A nanobody against a bacterial nitrate reductase molybdenum cofactor assembly chaperone

The target is a nitrate reductase molybdenum cofactor assembly chaperone from bacteria, possibly one domain of it: MNRTRQLFESLAILLSYPKGEIGVVAGQAIAALEGECPEIADRLQEFALTIGRLPLSEREELFTRTFDINPLCCQEVGWQIFGECYDRGGFLVEMRGLLRDRGVTESGELPDHLTHLLALFPRLDDAEAWKLGKDRMVPAIEKMLEGFKDDVNPYRDLLDVVRIVTLKTHLPEGAEHEEADHVR
The starting binder is a nanobody, numbered sequentially along the chain shown: QVQLQESGGGLVQAGGSLRLSCAASGTTSRILEMGWYRQAPGKEREFVAAIRRGGRTNYADSVKGRFTISRDNAKNTVYLQMNSLKPEDTAVYYCAVTVLLLGVKELKQYWGQGTQVTVSS

Modelled complex:
């Protein structure tokens, strides 16, 4: 599994309902981030340390309060973009088709759930990924981030990491040919 | 592997003070956080305090203002200064450290054996 795919699959697991210890998945995501986006690996470390101190029951409660009860932060990307508009139905059909065609197994979540799109994203060609990321995933994450009243909720950091790596992974052709002397 | 050596527990009167220490040895690079948890008889283990590599501290509400966590990075040692102790603070106190294990790409937590703190009225 290449480093980009491992990163996005690990981020999808971290944004899923908590089921147990996260040390292996978090470690994999941090290691992958250091290779691709070292400047934000520290943010993911902060998330992982904060969540790791909580017993599972408290992590479950936090997840539910953040994503399931608060509609401002729900992870259905189609909801964030289209709301109650019937256009979401077309997006759901499109996402289900791509998930099937690219070999991403659907969970019990709807096809437009952010965790499905994260697993799908590294399997798309550049044009598809750029459009999905720029026109759907990033704007949806930005709307979710508006639902955070302050910065004490660790999922704010995780969502910001996801936003940044989504933008950086499938940059336009011109951005991929940046001058070699522009070292960060 | 990381080994943890706790000390400083004991019996103290209510209103008194104790200072716990926990020294980490073995692979000392990449310790990201050191902290303390406690478990009273018949209760679940609970978070007490933690300090991160950069110095940021976090405390449980029940101990905020009374307990102070600090670390000596040169010795890989974390301290818990416990003031104004109450009978409710009676518990086994466990040191915990969180390490990033680069070889296996895992964030792993290691635990000490625990030290008894007993606060008498």
Every structure, contact and effect described here is computed by a structure prediction model, and none has been confirmed by experiment.

The first design makes one swap in the starting binder, K105->P. The K105->P form is predicted to grip the target far less tightly, so the starting binder remains the running best. K105 lies in CDR3, where its backbone hydrogen-bonds with the backbone of target Q28 and its side chain rests against Q28 and A31. The model finds no dependable placement for P105. Proline is stiffer than lysine and uncharged, but the contacts alone do not show why the swap costs so much.

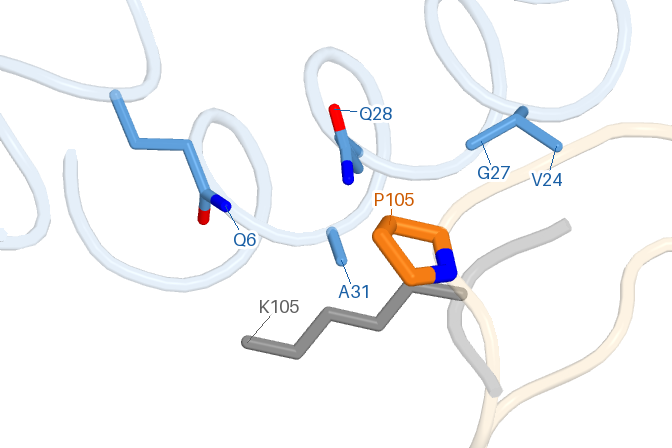
K105->P laid onto the earlier design's pose, with the old side chain in gray, the new one in orange and target residues Q6, V24, G27, Q28 and A31 in blue. Throughout, dashed lines are the polar contacts of just the one model drawn; the text goes by what most predictions agree on, which may be fewer bonds.

The next design combines L32->P in CDR1 with E106->Q in CDR3. For this double variant, predicted affinity relative to the running best falls sharply, and the starting binder is kept. L32 sits against target Q45 and L49, while E106 lies against V24. Neither new residue can be placed with confidence. The first swap changes the shape of an apolar side chain and the second removes a negative charge, but the pair cannot say which matters more.

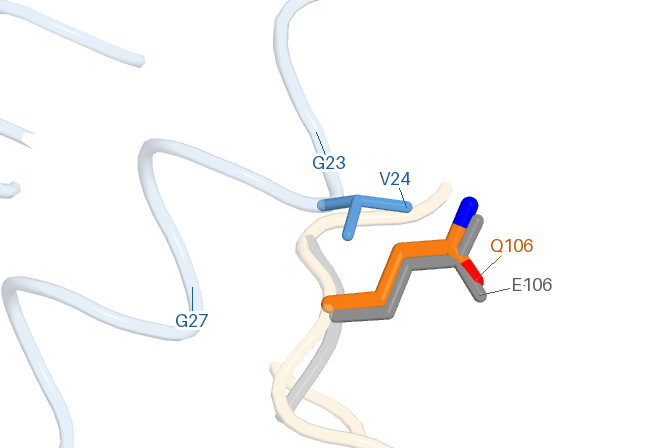
E106->Q beside target residues G23, V24 and G27.

L107->A, in CDR3, is predicted to leave a much weaker binder, and the running best does not change. L107 shares a backbone-to-backbone hydrogen bond with target G23, and its side chain covers G23 and A48. With alanine, the model no longer settles on a reliable interface. A likely reason is size: alanine keeps the apolar character but has too little side chain to fill the same space.

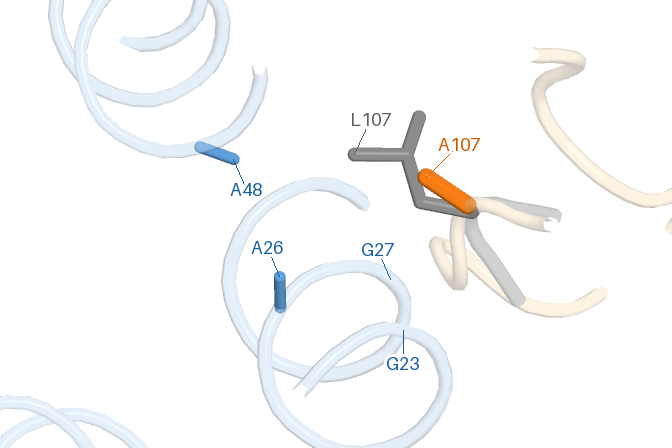
L107->A laid onto the earlier design's pose, near target residues G23, A26, G27 and A48.

Two CDR3 swaps come together next, K105->S and L107->K. The change is predicted to hurt binding badly, and the starting binder still stands. It replaces the lysine beside target Q28 and A31 with a short polar residue, and the leucine beside G23 and A48 with a long charged one. Neither contact can be read with confidence afterwards. Placing a charge against small apolar residues probably contributes, though the two swaps are not separated.

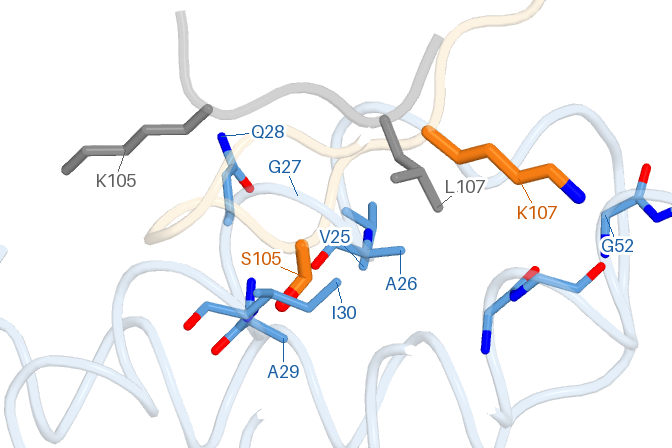
K105->S and L107->K laid onto the earlier design's pose, among target residues including G27, Q28, A31 and A48.

Our model suggests that E106->Y strongly hinders recognition of the target, so this design is also set aside. In the running best, the CDR3 glutamate lies along target V24. Tyrosine is larger, aromatic and uncharged, and no trustworthy pose emerges with it. Either the added bulk or the lost charge could be responsible; the single contact with V24 does not decide between them.

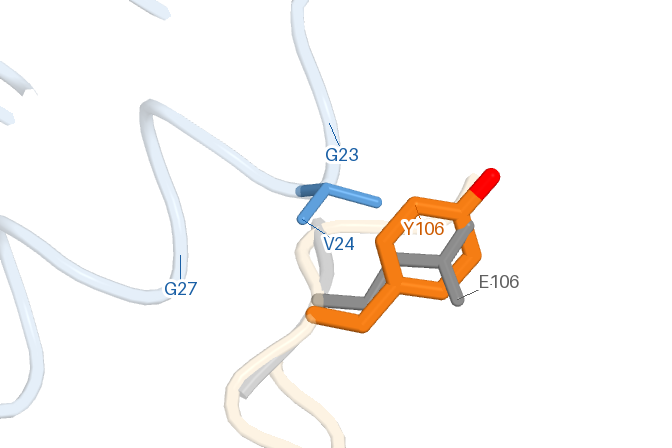
E106->Y beside target residues G23, V24 and G27.

The following design carries T98->V in CDR3. Under this swap, the predicted affinity of the binder moves upward, and the valine form becomes the running best. Residue 98 faces target L49 both before and after. Valine is close to threonine in size but has a methyl group in place of the hydroxyl, so the probable gain is a better match of apolar surface to the leucine.

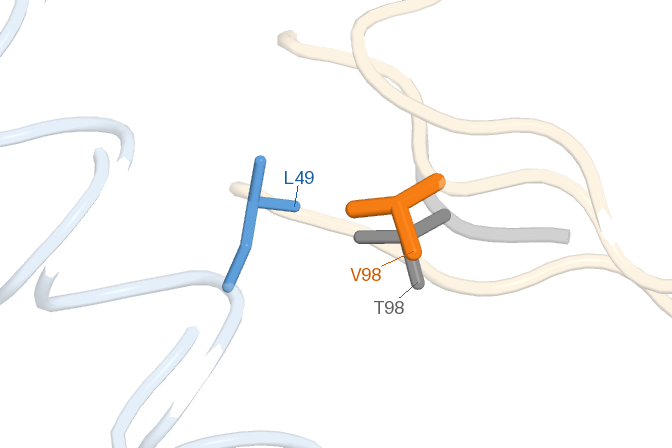
T98->V facing target residue L49.

N58->Y is then made in CDR2 of the valine form. This variant is predicted to grip the target about as tightly as the running best, which stays in place. N58 makes only a slight contact with target R53. Tyrosine reaches a little further and also brushes E46, but both contacts remain light, which may be why so large a change in side chain makes so little difference.

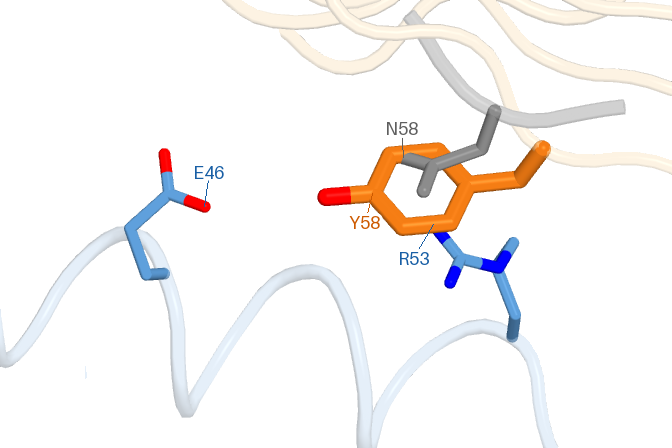
N58->Y near target residues E46 and R53.

For the L100->F variant, predicted affinity relative to the running best falls steeply, and the swap is not kept. L100, in CDR3, lightly touches target G27, I30 and E34. Phenylalanine is also apolar, but it is larger and aromatic, and the model cannot place it dependably. The old contacts are too slight to account for the size of the loss.

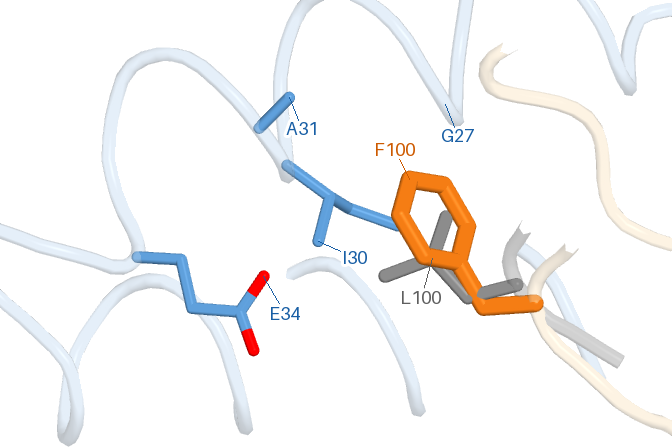
L100->F near target residues G27, I30, A31 and E34.

The next design pairs R53->S in CDR2 with K105->P in CDR3. Together they are predicted to leave a stronger binder, which becomes the running best. The binder's own residue 53 has no steady contact with the target in either form. At position 105, lysine's hydrogen bonds to target Q6 and Q28 are lost, while proline lies against G27, Q28 and A31. The apolar ring may suit the small residues there. Yet K105->P fared far worse in the starting binder, so its effect seems to depend on the surrounding sequence, and the share owed to R53->S is unknown.

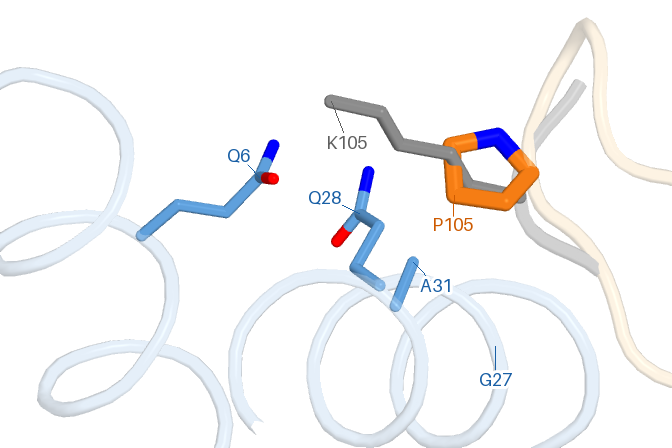
K105->P near target residues Q6, G27, Q28 and A31.

V98->P and E106->Y, both in CDR3, are tried together on this new background. The change is predicted to hurt binding severely, and the running best is retained. V98 had been resting on target L49, and E106 on G23 and V24; neither replacement gives a contact that can be trusted. Tyrosine at 106 was already predicted to be very costly alone, so it may contribute here, but the effect of proline at 98 cannot be isolated.

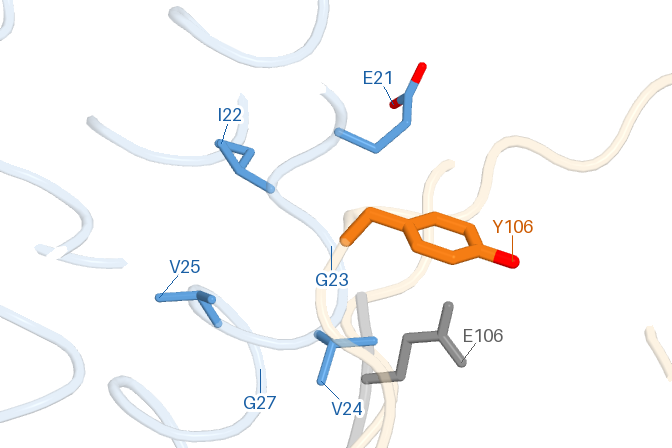
E106->Y laid onto the earlier design's pose, near target residues including G23, V24 and G27.

Our model suggests that N58->Y with L100->F leaves recognition of the target about unchanged, and the running best is not replaced. Y58 rests more firmly on target R53, and F100 more firmly on G27 and I30, but the salt bridge between binder R56 and target E46 disappears. The added contact may roughly offset the lost charge pairing. Phenylalanine at 100 is evidently tolerated in this company.

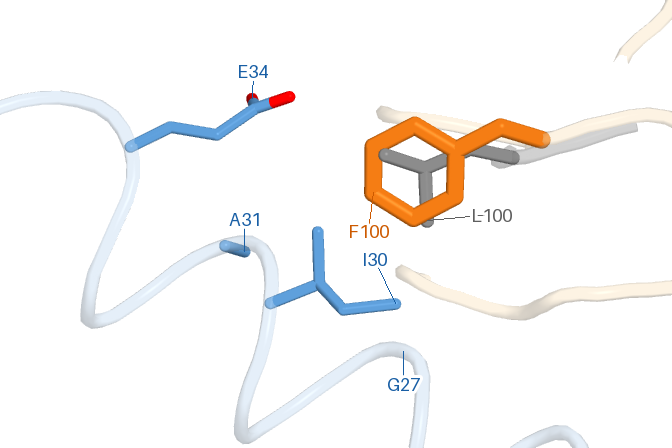
L100->F near target residues G27, I30, A31 and E34.

Another CDR3 pair follows, V98->Y with P105->Y. Under these swaps, the predicted affinity of the binder moves sharply downward, and neither is carried forward. Y98 still meets target L49 and adds contact with G52, including a hydrogen bond to its backbone. Y105 regains the backbone hydrogen bond with Q28 and keeps A31, but loses G27. L107 shifts from I30 toward A48 and L49. The contacts gained do not explain so large a loss.

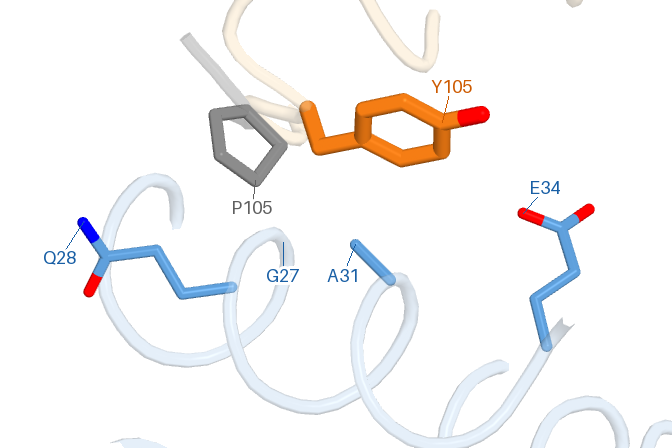
P105->Y near target residues G27, Q28, A31 and E34.

L107->Q gives a form predicted to grip the target far less tightly, so the running best holds. Here L107 keeps its backbone hydrogen bond with target G23 and covers G23, A26 and I30. Glutamine is similar in length but polar, and its placement is unreliable. The likely problem is a polar group set against a mostly apolar patch.

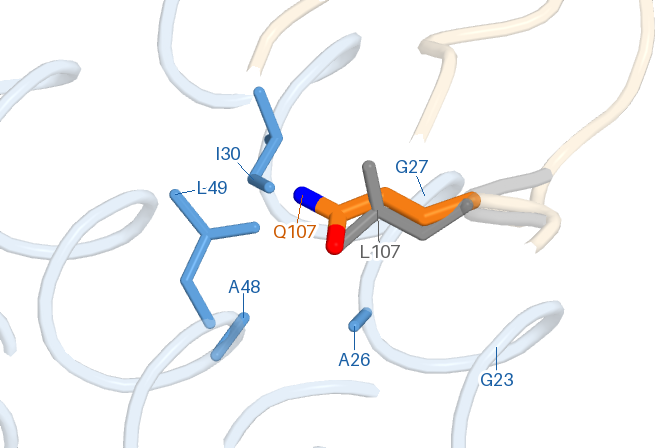
L107->Q laid onto the earlier design's pose, among target residues including G23, A26, I30 and A48.

For the variant joining A50->T in CDR2 with L107->V in CDR3, predicted affinity relative to the running best falls, though less drastically than with glutamine at 107. The pair is not kept. Residue 50 only grazes target R53 in either form. V107 retains the backbone hydrogen bond with G23 and the contacts with G23 and A26, but no longer reaches I30. Valine's shorter side chain plausibly accounts for that missing contact, although A50->T may also play a part.

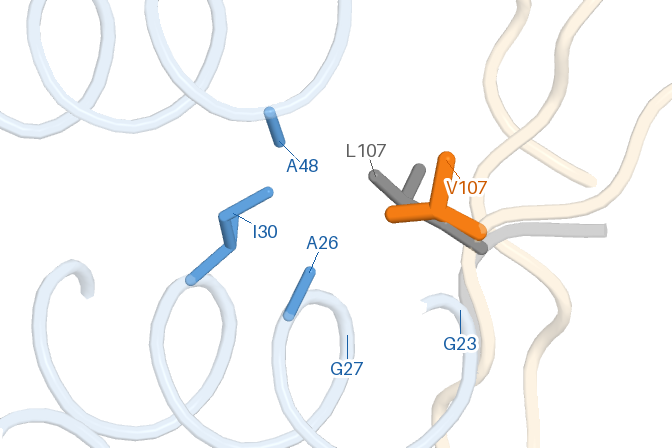
L107->V near target residues G23, A26, G27, I30 and A48.

N58->Y, now alone on the current background, is predicted to leave an equally good binder, more or less, and the running best stays as it was. The slight contact of N58 with target R53 gives way to a hydrogen bond from Y58 to E46. That bond brings no clear predicted gain, in keeping with the near-neutral results for tyrosine here in the earlier designs.

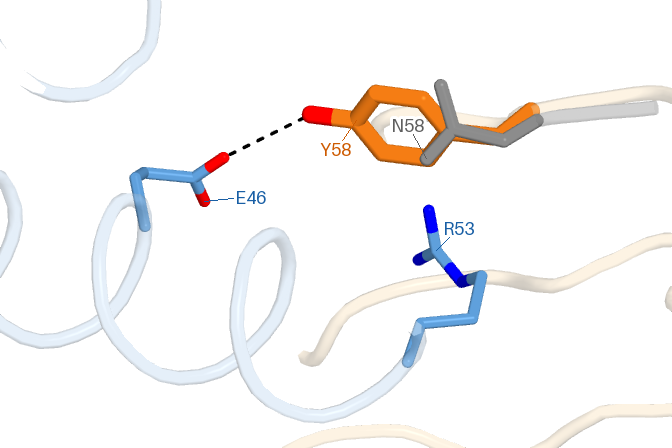
N58->Y near target residues E46 and R53.

L100->F also returns alone. The change is predicted to hurt binding greatly, and leucine is kept. L100 makes only light contact with target G27 and I30, and F100 cannot be placed with confidence. The same swap was about neutral alongside N58->Y, so phenylalanine seems to depend on its partner; the contacts do not reveal how.

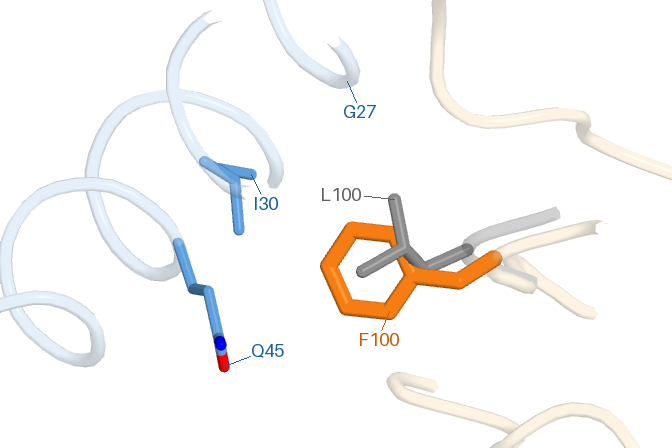
L100->F laid onto the earlier design's pose, near target residues G27, I30 and Q45.

The last design joins L32->Y in CDR1 with L107->I in CDR3. Our model suggests that the pair strongly hinders recognition of the target, and it is not adopted. L32 lies against target Q45 and L49, L107 against G23, A26 and I30, and neither new side chain has a dependable pose. Isoleucine is as apolar as leucine but branched differently, while tyrosine is bulkier and carries a hydroxyl. Either could be at fault.

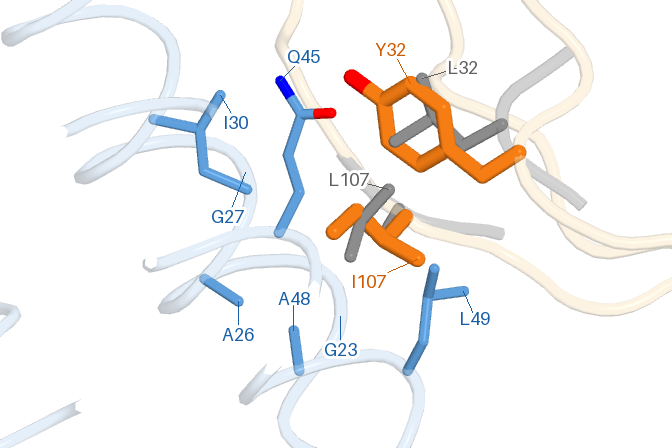
L32->Y and L107->I among target residues including G23, A26, I30, Q45 and L49.

The overall best is therefore the running best that carries R53->S, T98->V and K105->P, predicted to bind far better than the starting binder: QVQLQESGGGLVQAGGSLRLSCAASGTTSRILEMGWYRQAPGKEREFVAAIRSGGRTNYADSVKGRFTISRDNAKNTVYLQMNSLKPEDTAVYYCAVVVLLLGVPELKQYWGQGTQVTVSS

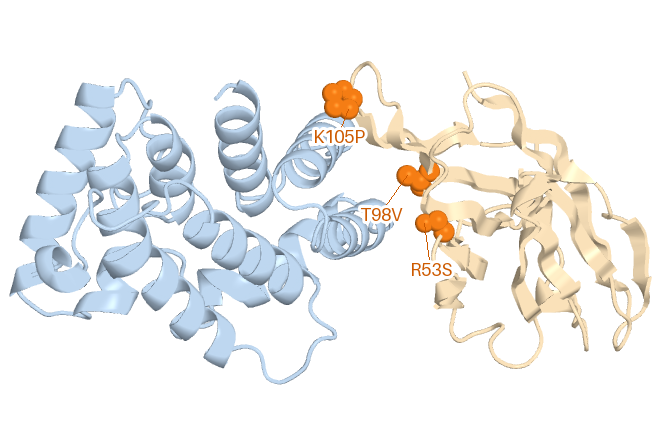
The whole final complex, with the target in pale blue, the binder in pale orange and the side chains that differ from the start as orange spheres.

What this target wants, as far as the predictions go, is an apolar CDR3 set against its helices, with charged residues alongside. Position 107 is the most thoroughly tested: leucine is favored against G23, A26 and I30, alanine and glutamine are each predicted to be very costly, and lysine, valine and isoleucine fared poorly in pairs. At 98, a compact apolar valine suits L49; proline and tyrosine appeared only in losing pairs. At 106, the predictions favor keeping glutamate near G23 and V24 and avoiding tyrosine. Proline at 105 is favored only in the later background, beside G27, Q28 and A31. Leucine at 100 is the safer choice, since phenylalanine held level only with tyrosine at 58, a position that itself tolerates either residue tried. Leucine at 32 meets Q45 and L49, and both designs that replaced it lost heavily, though never through that swap alone.

The charged contacts were not tested directly. In the final model, binder R30 pairs with target E34, E33 with R53, and R52 and R56 with E46, while F47 rests on R53. Keeping these is a reasonable default, with some doubt over R56, whose salt bridge vanished in one design without a clear predicted loss.